# Side-chain chemistry at a nanobody interface with a bacterial HPr protein

This site on a bacterial HPr family phosphocarrier protein posed a mixed chemical problem: a binder had to cover a helical patch of alanine, leucine and methionine while accommodating the charged residues around it.

Target sequence: MSKAALSHKKAKIPVVEKELWVENRLGLHARPAAQITMLARRFEGELVLEKDGTRANAKDLLSLLALDCPQGTRLVLRSTGPQAQEAAAALFSLFASKFGEK

Starting nanobody (VHH): EVQLVESGGGLVQPGRSLTLSCAASGFTFDEDIYGWYRQAPGKQRELVAAIVDDYGSYIDSVRGRFTISRDNAKNSIYLQMNSLRPEDTALYYCARRYTDVEGEYSRIYWGQGTQVTVSS

The two are predicted to dock like this:
């Protein structure tokens, strides 16, 4: 019992994965990408969006645009760090709201 | 209507610096997303740097060498280009991306471009 949460554990960093869909008509163009970036930068840790094996840092606008995500695109969010769950929930809500677009 | 006028291009030796400027005029400069694109001979126009709020974002080949900034009082956007390389040779465009309130229409407004040539 005195084992303590010591260096014996190699990983204890929270990791959250969540599916996201691009549901707005114009897709993940510059305005939604900027919204994602600004929101993601509010959280510590890594936030990575992946489309078919291609990864983009959600905190970097040009990386998001390079994913080329038209309406209907499925993405996987990988959120790591002490705020992983909170960040994932925030990004999920942003996608679910279609970035305030039709 | 937005007008974008670029300046600051020129011929420079490798390793030198240039600052590009983009003067914007129009109704709502602060509400749009601005960026710098470049088009090298025989290549497609590519987005090189963009600014959101006070954060610059860059493609990998220029990260650490180029810095985008904006001055809202002067309605201007800048691209500081350090450690220039021959592969940075291109026509550089300032661009404004407009999206209507409901997200049904998006349009890019372009300047005329300013030439940057990096050569010995």
């Amino acid at each position: 019992m005195s084992k303590a949460a010591l260096s014996h554990k190699k990983a204890k960093i929270p990791v959250v994965e969540k599916e996201l869909w691009v549901e707005n008509r114009l897709g993940l163009h510059a305005r939604p990408a900027a919204q994602i970036t600004m929101l993601a930068r509010r959280f510590e840790g890594e936030l990575v969006l992946e489309k078919d094996g291609t990864r983009a840092n959600a905190k970097d606008l040009l990386s998001l645009l390079a994913l080329d995500c038209p309406q209907g695109t499925r993405l996987v969010l990988r959120s790591t760090g002490p705020q992983a769950q909170e960040a994932a929930a925030a990004l999920f809500s942003l996608f679910a709201s279609k970035f305030g677009e039709k | 209507e937005v007008q974008l006028v670029e300046s600051g291009g020129g011929l420079v030796q490798p390793g030198r610096s240039l600052t590009l400027s983009c003067a914007a005029s129009g109704f709502t400069f602060d509400e749009d997303i601005y960026g710098w694109y470049r088009q090298a001979p025989g290549k497609q126009r590519e987005l090189v740097a963009a600014i959101v709020d006070d954060y610059g974002s860059y493609i990998d080949s220029v990260r650490g060498r180029f810095t985008i900034s904006r001055d809202n009082a002067k309605n201007s956007i800048y691209l500081q280009m350090n450690s220039l390389r021959p592969e940075d040779t291109a026509l550089y465009y300032c661009a404004r991306r407009y999206t209507d309130v409901e997200g049904e229409y998006s349009r890019i407004y372009w300047g005329q471009g300013t030439q940057v040539t990096v050569s010995s």

All complexes were modelled, and the binding outcomes drawn from them were predictions rather than measurements. Residues were numbered sequentially along each chain, not by an antibody scheme. Each mutant was compared with the baseline, the best design up to that point.

## 1. Binder Ser57

Mutating serine 57 to tryptophan in CDR2 sharply decreased predicted affinity. The serine had lain against target Leu61 and hydrogen-bonded to Asp60 and the backbone of Leu61 and Leu62. The mutant could not be placed reliably, probably because the bulky indole could neither fit there nor replace those bonds.

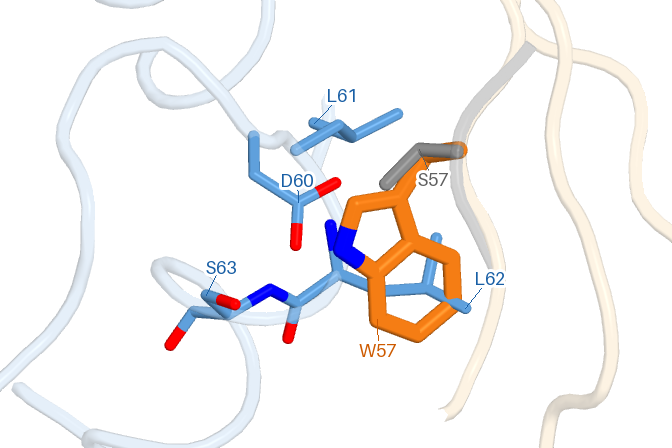
Serine 57 to tryptophan, overlaid on the earlier pose, with the old side chain gray, the new one orange and target Asp60, Leu61, Leu62 and Ser63 blue. Dashes in these pictures mark polar contacts in a single prediction; only those that persist from model to model count as bonds in the text.

## 2. Binder Glu102

Changing glutamate 102 to phenylalanine in CDR3 made the nanobody less likely to bind, by the model. The glutamate had met target Lys102 through packing, a salt bridge and a hydrogen bond between backbones. No dependable binding geometry emerged for the mutant, so the cause remained uncertain.

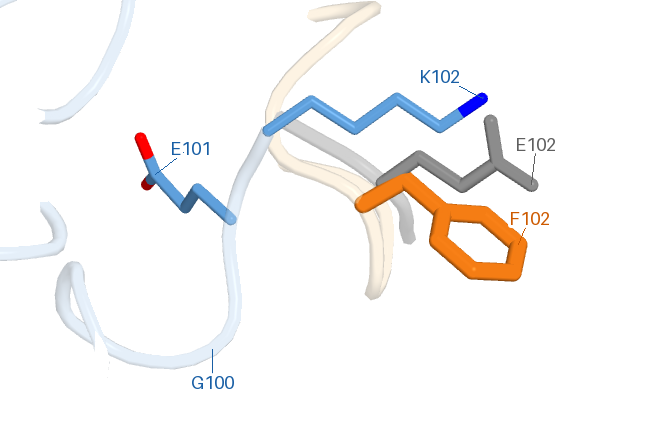
Glutamate 102 to phenylalanine, with target Gly100, Glu101 and Lys102.

## 3. Binder Val101

Predicted affinity was essentially unchanged on mutating valine 101 to isoleucine in CDR3, and the baseline stood. Valine had only grazed target Gly100, and the extra methylene added just a glancing contact with target Arg31.

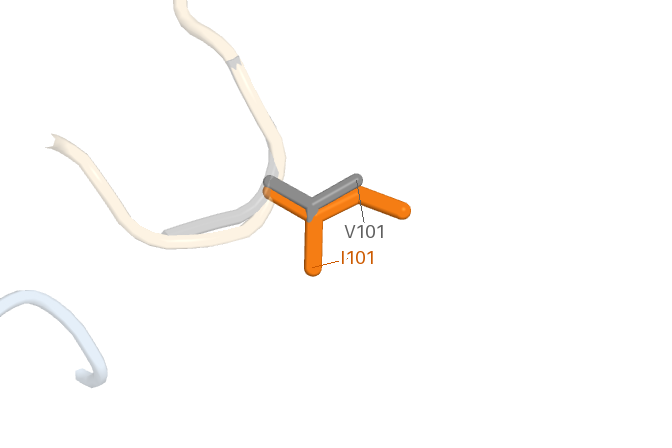
Valine 101 to isoleucine, with no target residue near enough to draw.

## 4. Binder Thr99

The mutation of threonine 99 to arginine in CDR3 left the nanobody far less likely to bind, by the model. Threonine had rested against target His29 and Arg31, whereas the mutant had no trustworthy placement. A long cation beside Arg31 plausibly brought both crowding and repulsion.

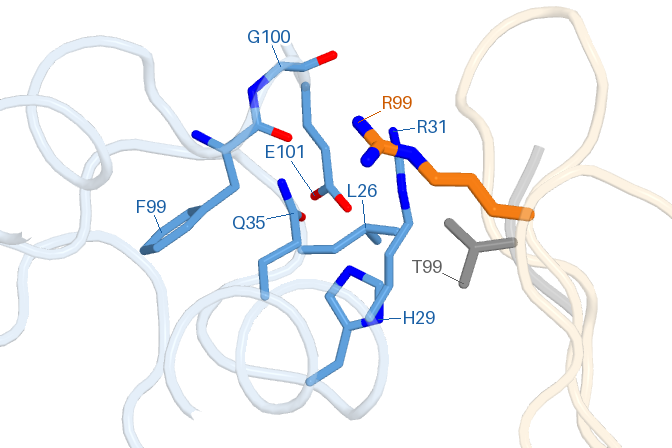
Threonine 99 to arginine, overlaid on the earlier pose, with target residues including Leu26, His29, Arg31 and Gln35.

## 5. Binder Val101

Mutating valine 101 to proline increased predicted affinity, and this mutant became the baseline. Where valine had brushed target Gly100, the backbones of binder Pro101 and Asp100 now hydrogen-bonded to target Arg31, although binder Ser57 lost its bond to the target Leu61 backbone. Proline restricts backbone rotation and may have favored a loop shape suited to the site.

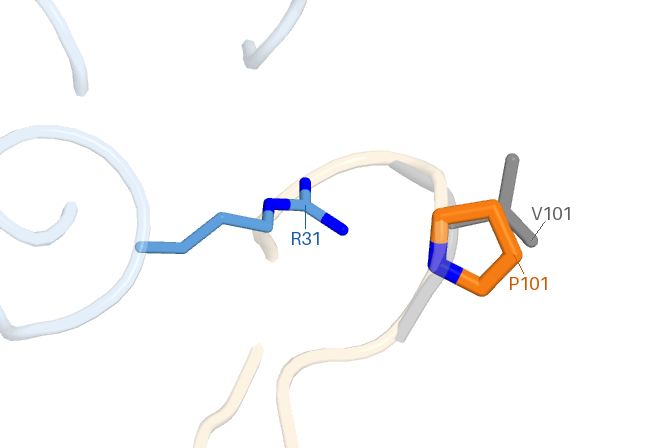
Valine 101 to proline, with target Arg31.

## 6. Binder Glu104

Predicted affinity decreased on changing glutamate 104 to aspartate in CDR3. Aspartate kept the packing against target Lys102, adding a salt bridge to it and a backbone hydrogen bond to target Arg25. However, binder Asp53 lost contact with target Met38, and binder Pro101 lost its bond to target Arg31, suggesting an unfavorable shift across the interface.

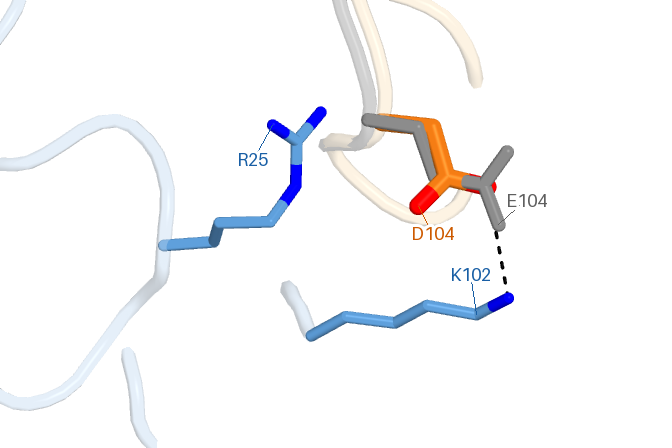
Glutamate 104 to aspartate, with target Arg25 and Lys102.

## 7. Binder Glu102

Shortening glutamate 102 to aspartate left the nanobody about as likely to bind, by the model, and was not adopted. Both residues lay against target Lys102 and shared a main-chain hydrogen bond with it, an interaction that requires no particular side-chain length.

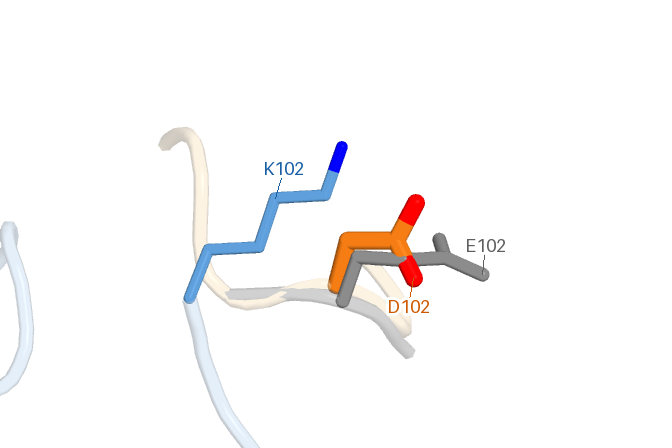
Glutamate 102 to aspartate, with target Lys102.

## 8. Binder Ser106

Changing serine 106 to glutamate in CDR3 made the nanobody more likely to bind, by the model, and was carried forward. Serine had skimmed target Leu26 and His29, and glutamate extended this light contact to Ala30. An added negative charge may have suited the basic residues of the site, but no new salt bridge accounted for the gain.

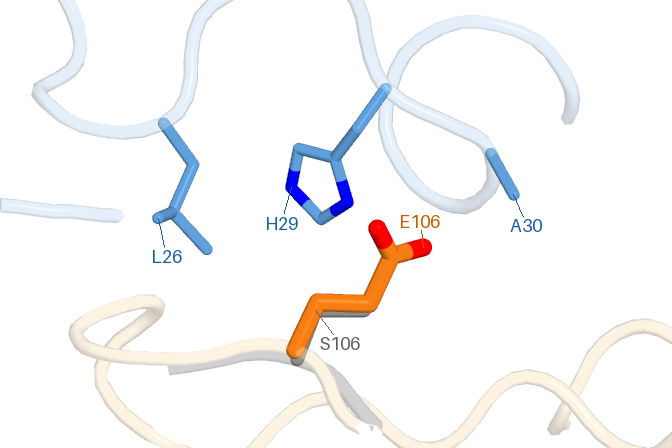
Serine 106 to glutamate, with target Leu26, His29 and Ala30.

## 9. Binder Glu104

On the baseline carrying Glu106, mutating glutamate 104 to aspartate left predicted affinity about level, and glutamate stayed. Both acids packed against target Lys102 and formed a salt bridge with it. The earlier penalty for this mutation therefore seemed to depend on the surrounding loop.

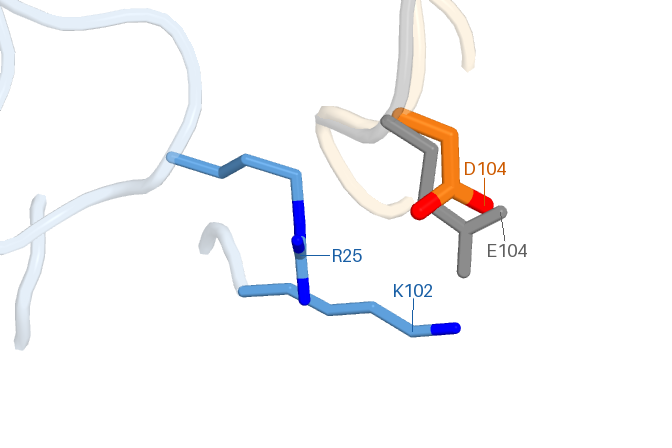
Glutamate 104 to aspartate, beside target Arg25 and Lys102.

## 10. Binder Phe29

Predicted affinity increased with the mutation of phenylalanine 29 to serine in CDR1, which joined the baseline. Neither residue touched the target consistently, but binder Glu31 gained a salt bridge to target Arg31 while binder Pro101 lost its backbone bond to that arginine. Removing the ring may have let CDR1 settle differently and present its acid.

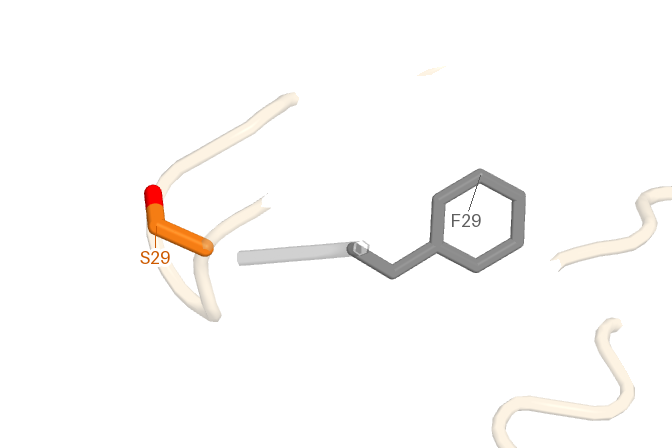
Phenylalanine 29 to serine, with the old binder overlaid on the new pose and no target residue near enough to draw.

## 11. Binder Arg97

Mutating arginine 97 to tyrosine in CDR3 had no clear effect on predicted affinity and was not retained. Either side chain covered target Ala30, suggesting that the charge was dispensable. Binder Glu106 gained a hydrogen bond to the Ala30 backbone, while binder Val52 lost contact with target Leu61.

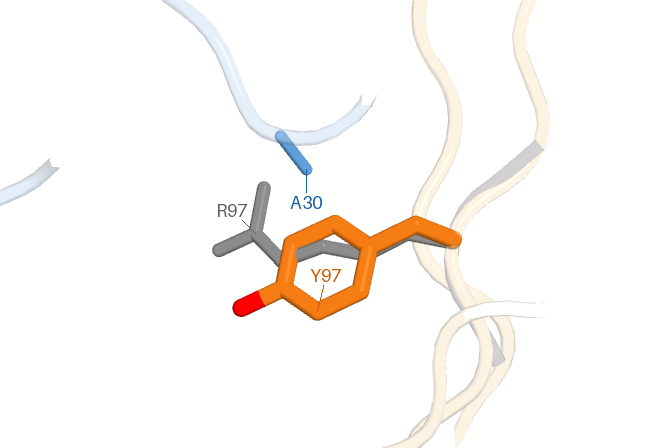
Arginine 97 to tyrosine, with target Ala30.

## 12. Binder Ser57

The change of serine 57 to valine caused a large decrease in predicted affinity. Serine had again hydrogen-bonded to target Asp60 and the Leu61 and Leu62 backbone, and the mutant yielded no credible complex. Valine is much smaller than tryptophan but also lacks a hydroxyl, which pointed to lost hydrogen bonding, although its branching could have crowded the site too.

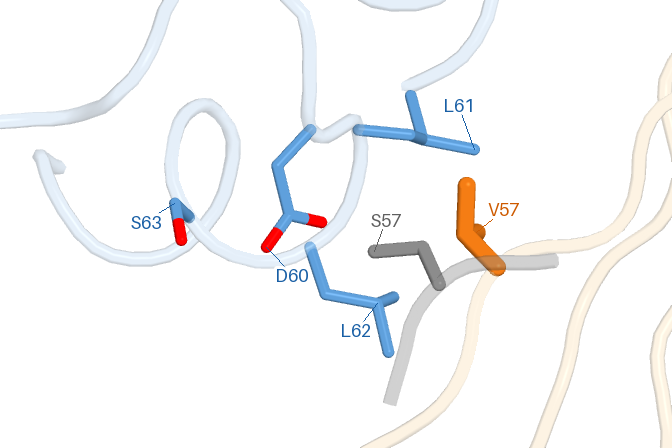
Serine 57 to valine, with target Asp60, Leu61, Leu62 and Ser63.

## 13. Binder Ile33

After mutation of isoleucine 33 to methionine in CDR1, the nanobody was less likely to bind, by the model. Methionine kept contact with target Ala30 but left Ala34 for Leu61 and Leu65. Target Arg31 lost its salt bridge to binder Glu31 and regained its bond to binder Pro101. The compact, branched isoleucine probably fitted the two alanines better.

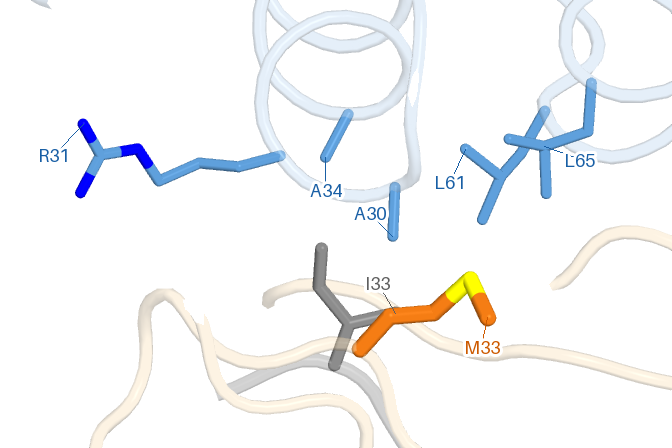
Isoleucine 33 to methionine, with target Ala30, Arg31, Ala34, Leu61 and Leu65.

## 14. Binder Glu102

Changing glutamate 102 to tryptophan left predicted affinity much the same, so the baseline was kept. Tryptophan preserved both the packing and the main-chain hydrogen bond with target Lys102. Neither aromatic bulk nor loss of charge alone therefore explained the phenylalanine result, which came from a different baseline.

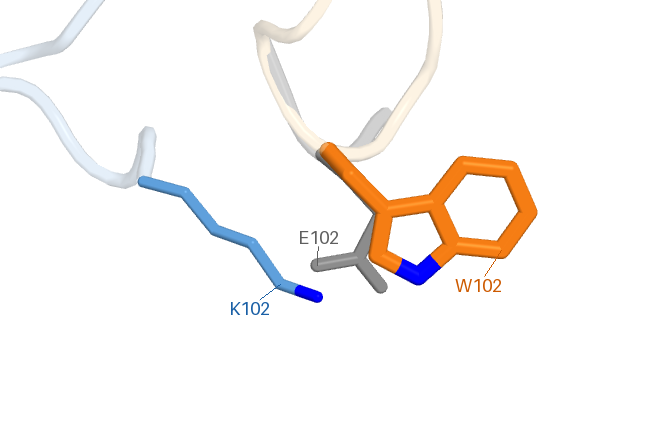
Glutamate 102 to tryptophan, with target Lys102.

## 15. Binder Glu106

Mutating glutamate 106 to methionine decreased predicted affinity. Methionine packed against target Leu26 and His29, which glutamate had only brushed. Since glutamate outperformed both serine and methionine, charge appeared to matter more here than close contact.

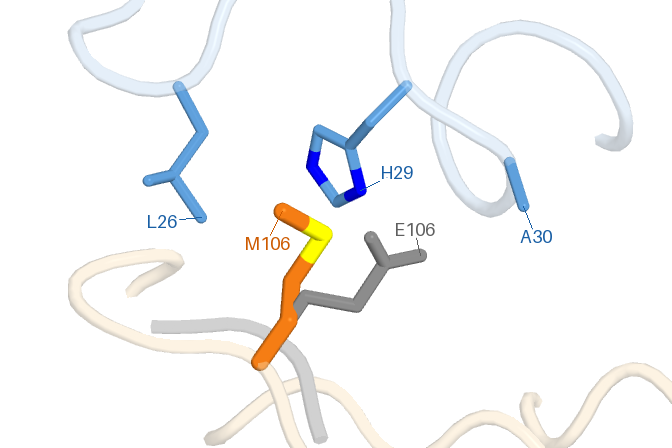
Glutamate 106 to methionine, with target Leu26, His29 and Ala30.

## 16. Binder Val52

Enlarging valine 52 to tryptophan in CDR2 made the nanobody less likely to bind, by the model. The ring still met target Ala34 and Met38 but not Leu61, and binder Ile33 lost its contact with Ala34. The indole probably disturbed this hydrophobic cluster, and a restored bond from binder Pro101 to target Arg31 did not compensate.

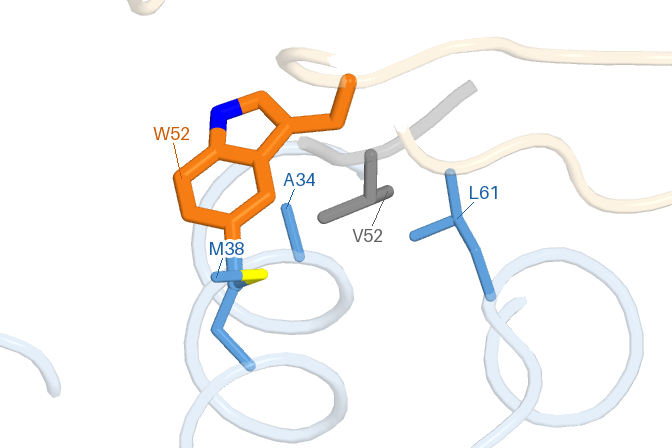
Valine 52 to tryptophan, with target Ala34, Met38 and Leu61.

## 17. Binder Val52

With the mutation of valine 52 to isoleucine, predicted affinity held roughly steady, and valine remained. Isoleucine preserved the contacts with target Ala34, Met38 and Leu61 and also reached Thr37. The patch apparently had room for one more carbon without rewarding it.

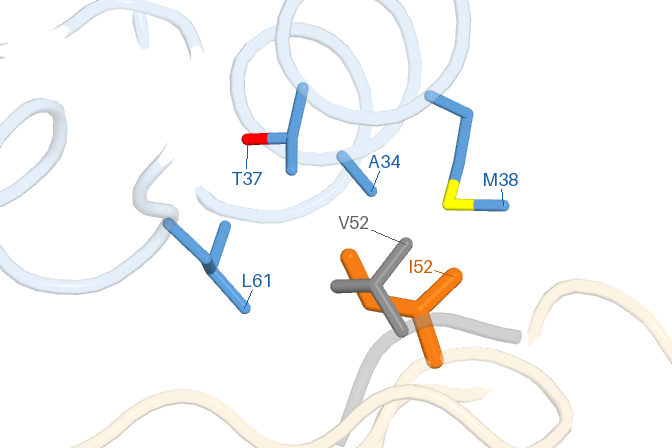
Valine 52 to isoleucine, with target Ala34, Thr37, Met38 and Leu61.

## The final design and the preferences of the site

The best design combined valine 101 to proline, serine 106 to glutamate and phenylalanine 29 to serine. Its interface was modelled with confidence, and its predicted affinity was far higher than that of the starting nanobody.

Final sequence: EVQLVESGGGLVQPGRSLTLSCAASGFTSDEDIYGWYRQAPGKQRELVAAIVDDYGSYIDSVRGRFTISRDNAKNSIYLQMNSLRPEDTALYYCARRYTDPEGEYERIYWGQGTQVTVSS

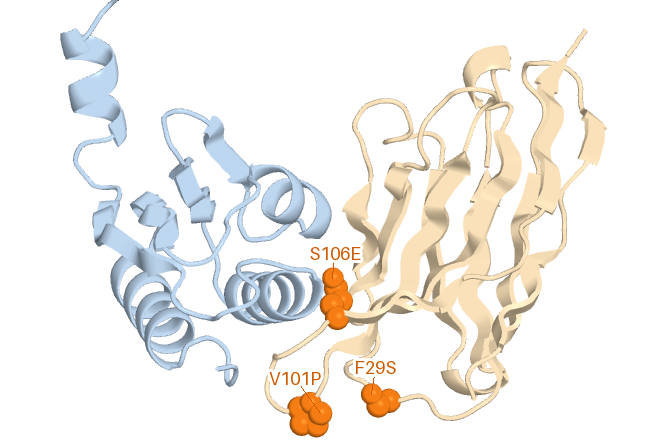
The final complex, with the target pale blue, the binder pale orange and side chains that differ from the start as orange spheres.

The predictions favored a core of compact, branched hydrophobic side chains: isoleucine at binder position 33 over target Ala30 and Ala34, and valine or isoleucine at 52 against target Ala34, Met38 and Leu61. They also favored small hydroxyl-bearing residues, with binder Ser57 bonded to the target's Asp60 to Leu62 segment and binder Thr99 beside target His29 and Arg31. Binder Leu47, Tyr55 and Arg63 met target Leu62, Arg41 and Asp60, respectively, but were never varied.

Around this core, the model preferred a binder with proline at 101, glutamate at 106 and serine at 29, the last accompanied by a salt bridge from binder Glu31 to target Arg31. Binder positions 97 and 102 were more permissive, although phenylalanine at 102 fared poorly in the starting design. The predictions weighed most heavily against bulky or nonpolar replacements at binder position 57 and arginine at 99, and more moderately against tryptophan at 52 and methionine at 33 or 106.